# Editing a nanobody against Hymenobacter pectinesterase

The target is pectinesterase from Hymenobacter, possibly a single domain of it: MRYASFAGRKMPATRFVRCILDEADLVDTDLSNAVFQDCSLAGAVFQNTVLVGADFTSATGFTLDPETNQLLNARFTLHGLLGVVAKYGLVVE

The starting binder is a nanobody, numbered sequentially along its chain: DVQLVESGGGLVQPGGSLRLSCAASGRTEDPELWGWFRQAPGKAREFVVAIMEGGHIMDAVSLEGRFTISRDNAKNTVYLQINSLRPEDTAVYYCASDTEDDIGRIISGEGLDYWGQGTLVTVSS

All structures and binding effects here are computed predictions that experiments would have to confirm.

## E53K/I107F

The binder's Ile107, in CDR3, rests against target Met11 and Thr14, while its Glu53, in CDR2, has no stable partner. What happens when they become phenylalanine and lysine, respectively?

The mutant is predicted to be deleterious, so the starting design stays. Phe107 touches the same residues, Lys53 finds no partner, and binder Met52 loses contact with target Met1. Either edit could be responsible.

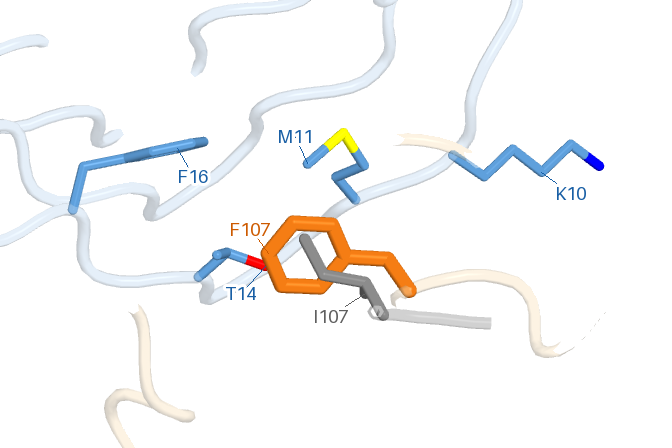
I107F near target Met11, Thr14 and Phe16, with the old side chain gray, the new one orange and target residues blue. Throughout, dashed lines are the polar contacts of just the one model drawn; some don't hold up in repeat predictions, and the text doesn't count them.

## H56Y/D59N/I107M

In CDR2, His56 touches target Met1 and Cys19, and Asp59 holds target Arg15 through a salt bridge and a backbone hydrogen bond. How do tyrosine and asparagine fare there, with methionine replacing Ile107 beside target Met11 and Thr14?

The calculation strongly disfavors them, and they are dropped. The binder cannot be placed reliably, so its new contacts are unknown. Losing the charge opposite target Arg15 is one plausible cause.

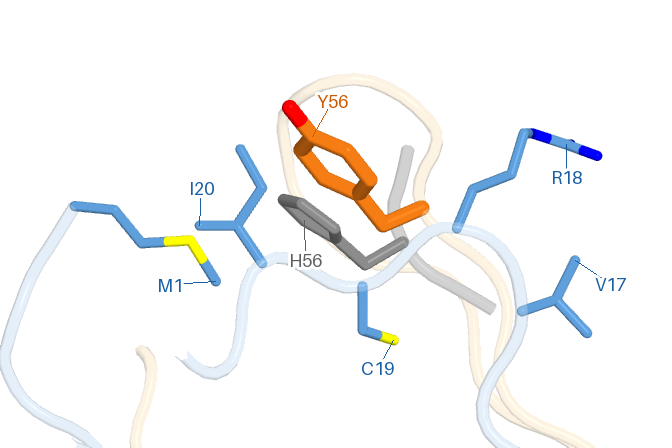
H56Y with target Met1, Val17, Arg18 and Cys19.

## H56A/G104S/S108D

Suppose binder His56, against target Met1 and Cys19, shrinks to alanine. In CDR3, Gly104 only grazes target Arg9 and Ser108 has no lasting contact, so what if they also become serine and aspartate?

This combination is predicted to be beneficial and becomes the best design so far. Ala56 keeps only the contact with target Cys19. Ser104 hydrogen-bonds to the backbone of target Ser5, lies against target Phe6 and Arg9, and bonds to that arginine through its own backbone. Asp108 takes over the salt bridge to Arg9 from binder Asp102, while the binder's framework residue Val61 leaves target Thr14. The new polar contacts probably help, though no edit can be credited alone.

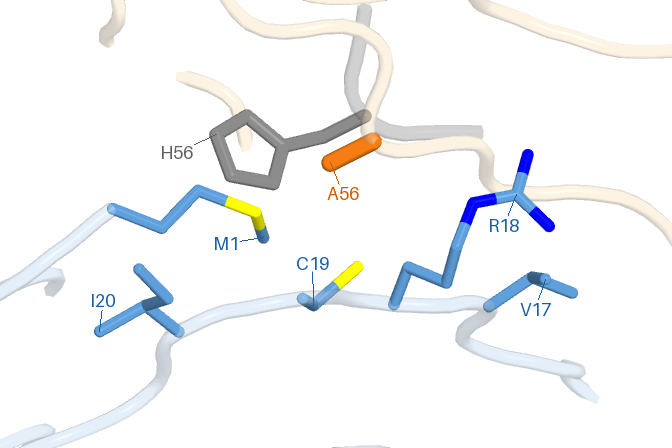
H56A with target Met1, Val17, Arg18 and Cys19.

## M58V

Met58, in CDR2, now lies against target Thr14 and Phe16. Can the shorter, branched valine do the same job?

The calculation favors valine, and it is carried forward. Val58 touches only target Phe16. Its binder neighbors Ile57 and Asp59 pair with the backbone of a target strand, so valine's preference for an extended conformation may steady that pairing while keeping a nonpolar surface against the ring.

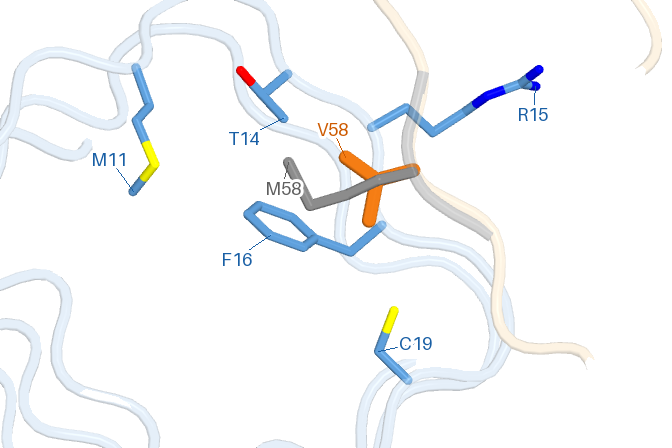
M58V beside target Thr14, Arg15 and Phe16.

## G55T/D59E/S104Q

Gly55 in CDR2 brushes target Arg18, binder Asp59 pairs with target Arg15, and binder Ser104 meets target Ser5, Phe6 and Arg9. What comes of enlarging all three, to threonine, glutamate and glutamine?

The mutant is predicted to be strongly deleterious and is set aside. Thr55 gains hydrogen bonds and close contact with target Arg18, and Glu59 keeps the salt bridge. Gln104 still touches target Phe6 and Arg9 but loses the hydrogen bond to Ser5. That loss may contribute, as may a poorer fit of the longer side chains.

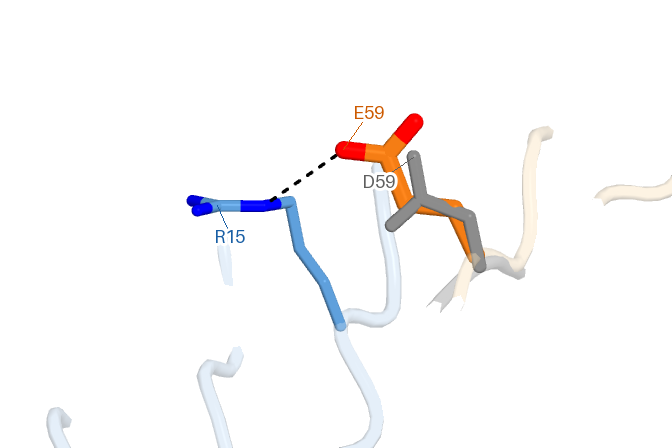
D59E opposite target Arg15.

## D59E

And if only binder Asp59 changes, facing target Arg15 with the same charge but one more methylene group?

Glutamate is disfavored, so aspartate stays. The salt bridge and backbone bond both survive, and binder Val61 regains target Thr14, so the contacts do not explain the result. A more flexible side chain may cost more to hold in place. The penalty is smaller than with G55T/D59E/S104Q, suggesting that at least one of those other edits adds harm.

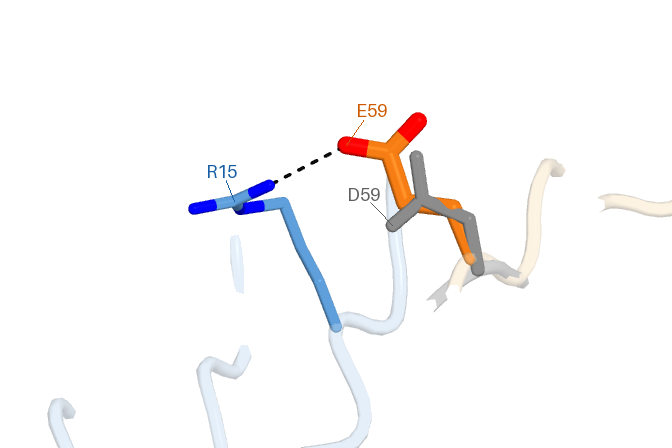
D59E beside target Arg15.

## V58S/D101E/D102F

Binder Val58 sits against target Phe16, while in CDR3 Asp101 skims target Met1 and Asp102 has no regular partner. What do serine, glutamate and phenylalanine bring to these positions?

They bring a large predicted penalty, and none is kept. Ser58 trades the ring contact for a hydrogen bond to the backbone of target Arg15, Glu101 bonds to the backbone of target Met1, and Phe102 finds no steady contact. The new bonds may be poor compensation for lost nonpolar contact, since polar groups must give up water to form them.

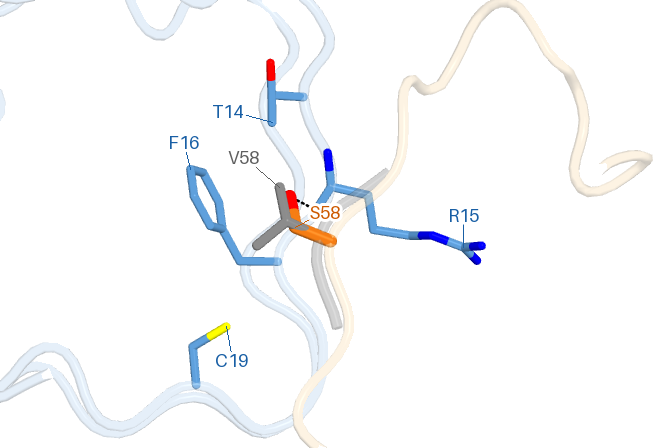
V58S near target Thr14, Arg15 and Phe16.

## V58Q

What if binder Val58, on target Phe16, alone becomes glutamine, which is polar and about as long as the original methionine?

This edit is strongly disfavored, and valine remains. Gln58 reaches target Thr14 and Phe16, just as methionine does, while binder Ile107 gains target Thr14 and binder Val61 loses target Arg15. Taken together, the variants at position 58 suggest that a compact, nonpolar side chain matters more than reach.

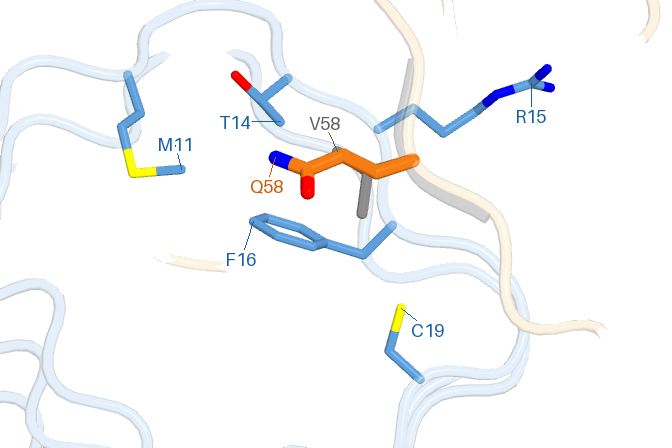
V58Q beside target Thr14, Arg15 and Phe16.

## A56I/S104P

Binder Ala56 touches target Cys19, and binder Ser104 bonds to target Ser5 while lying against Phe6 and Arg9. How does the interface respond to isoleucine at 56 and proline at 104?

The pair is predicted to be deleterious, leaving the best design so far unchanged. Ile56 still touches only target Cys19. Pro104 meets target Arg9 and Met11 but gives up Ser5 and Phe6, and binder Met52 and Ile103 both lose target Met1. Proline cannot donate a hydrogen bond, which may explain part of the loss.

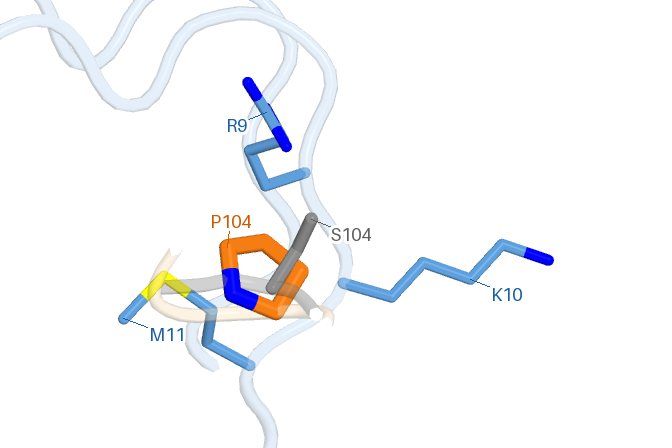
S104P near target Arg9, Lys10 and Met11, with the old binder overlaid on the new pose.

## A56L/D101E/D108H

On the binder, Ala56 contacts target Cys19, Asp101 grazes target Met1, and Asp108 forms a salt bridge with target Arg9. Where do leucine, glutamate and histidine lead?

The calculation disfavors this mutant by a wide margin, and it is discarded. Leu56 adds contact with target Met1, which Glu101 still only grazes. His108 bonds to the backbone of target Lys10, but the salt bridge is gone. Leaving target Arg9 without that acidic partner is a likely cost, although bulk at 56 could also matter.

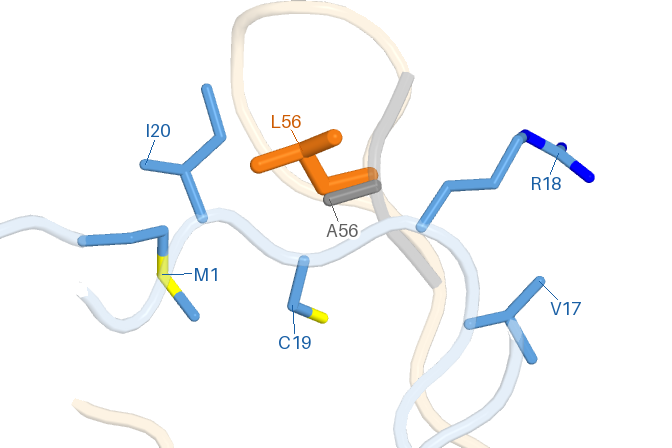
A56L with target Met1, Val17, Arg18 and Cys19.

## I107F/G109E

In CDR3, Ile107 now touches only target Met11, and Gly109 makes no stable contact. What follows from phenylalanine at 107 and glutamate at 109?

The mutant is favored and becomes the best design so far. Phe107 nestles against target Phe6, Arg9 and Met11, and its backbone bonds to Arg9. Glu109 has no steady partner, so the ring's broader contact seems the likelier cause. Phenylalanine also appears in the disfavored E53K/I107F, so either its value depends on the surrounding residues or the accompanying edits make the difference.

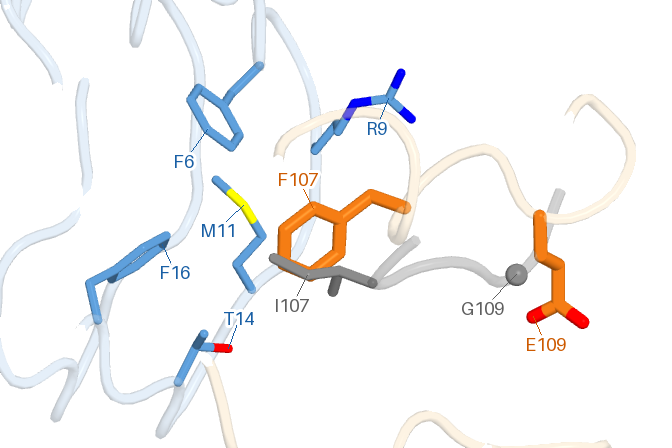
I107F/G109E with target Phe6, Arg9, Met11 and Phe16.

## V58S/D59S/I103M

Binder Val58 covers target Phe16, binder Asp59 pairs with target Arg15, and Ile103 in CDR3 leans on target Met1 and Phe6. Can two serines and a methionine stand in for them?

The result is predicted to be strongly deleterious, and the edits are dropped. Ser58 still touches target Phe16, but Ser59 keeps only the backbone bond to target Arg15, and Met103 merely brushes target Cys19. Binder Phe107 shifts its packing from target Arg9 to Thr14 and Phe16. Backbone pairing seems insufficient once so much side-chain support is removed.

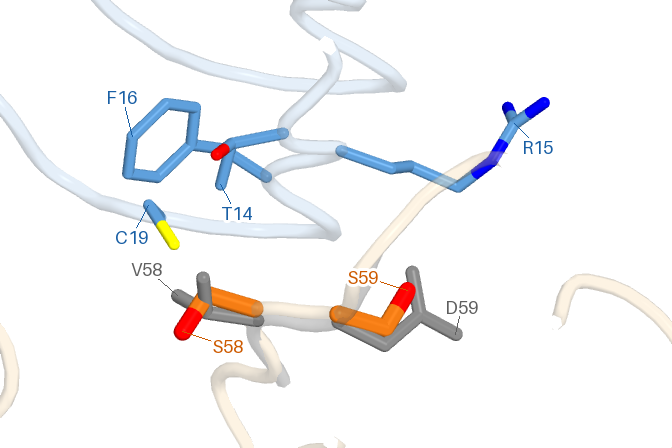
V58S/D59S beside target Thr14, Arg15 and Phe16.

## D30R

Asp30, in CDR1, has no lasting contact with the target. Does reversing its charge with arginine matter?

The edit is predicted to be roughly neutral and is not adopted. Arg30 finds no partner either, and probably lies too far from the interface for its charge to count.

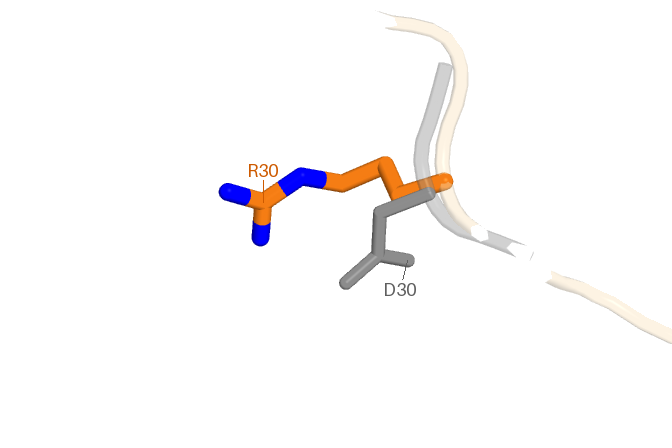
D30R, with no target residue close enough to show.

## E32Q/D101S/I103P

Glu32 in CDR1 has no stable target contact, while in CDR3 Asp101 skims target Met1 and Ile103 touches target Met1 and Phe6. What is the effect of glutamine, serine and proline, in that order?

The calculation favors this mutant, and all three edits are carried forward. Pro103 keeps target Phe6 but releases Met1, as does binder Met52, and neither Gln32 nor Ser101 has a steady partner. The contacts do not account for the gain. Proline may stiffen the loop usefully, or removing two acids may ease repulsion within the binder.

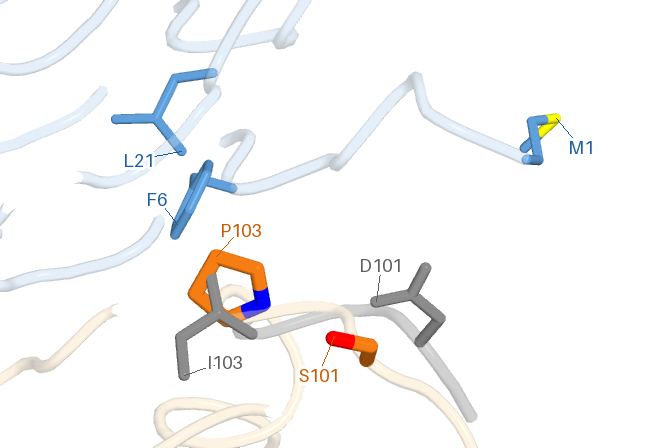
D101S/I103P with target Met1, Phe6 and Leu21.

## L33V/L112Y

Neither Leu33 in CDR1 nor Leu112 in CDR3 holds on to the target. What happens when they become valine and tyrosine?

The pair is strongly disfavored, so both leucines stay. Neither new residue engages the target, yet binder Pro103 and Ser104 lose target Phe6, and binder Asp102 loses a contact with target Ala4. Binder Met52, Val58 and Pro103 pick up target Met1. One or both leucines may support the shape of CDR3 from behind.

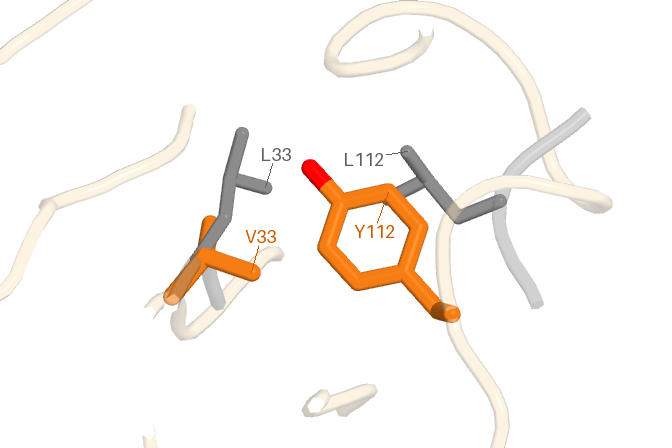
L33V/L112Y, with no target residue near enough to draw.

## G55R

The backbone of Gly55, in CDR2, now hydrogen-bonds to target Arg18. What does an arginine side chain do here?

It is predicted to be deleterious, and glycine is retained. Arg55 keeps the backbone bond and adds no contact, while binder Phe107 loses its backbone bond to target Arg9. Repulsion from target Arg18 is possible. So is a need for glycine's flexibility, which would also fit the disfavored mutant containing Thr55.

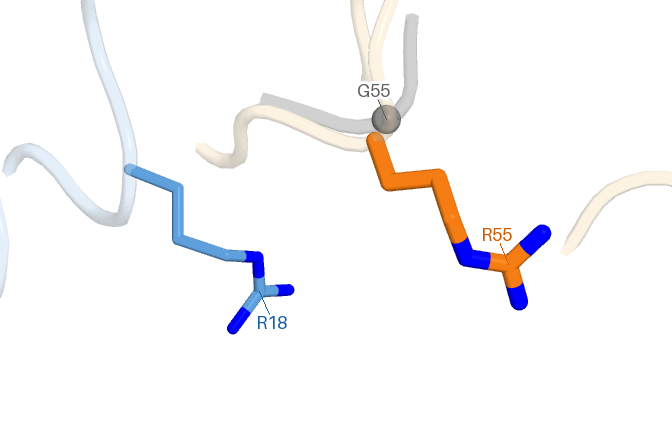
G55R beside target Arg18.

## The final design and what the predictions favor

The best design overall carries E32Q/H56A/M58V/D101S/I103P/G104S/I107F/S108D/G109E. The calculation favors it strongly over the start and models its interface with confidence.

Its sequence is: DVQLVESGGGLVQPGGSLRLSCAASGRTEDPQLWGWFRQAPGKAREFVVAIMEGGAIVDAVSLEGRFTISRDNAKNTVYLQINSLRPEDTAVYYCASDTESDPSRIFDEEGLDYWGQGTLVTVSS

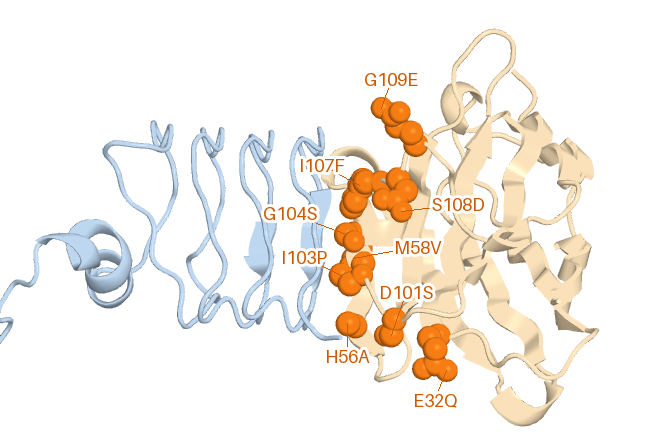
The final complex, with the target pale blue, the binder pale orange and side chains that differ from the start as orange spheres.

The predictions favor a binder whose Ile57, Asp59 and Val61 pair backbone to backbone with target Val17, Arg15 and Ala13. Along this stretch they prefer compact, nonpolar valine at 58 against target Phe16 and the short acid aspartate at 59 against target Arg15. Glycine at 55 and, less certainly, alanine at 56 suit target Arg18 and Cys19.

In CDR3, where the evidence comes from combined edits, they favor proline at 103 against target Phe6, a small hydrogen-bond donor at 104 for the backbone of target Ser5, an aromatic ring at 107 among target Phe6, Arg9, Met11 and Phe16, and an acid at 108 for target Arg9.

They argue against polar residues at binder position 58, a longer or uncharged residue at 59, arginine at 55, and combinations that remove the serine at 104 or the acid at 108. They also favor keeping binder Leu33 and Leu112, even though neither steadily touches the target.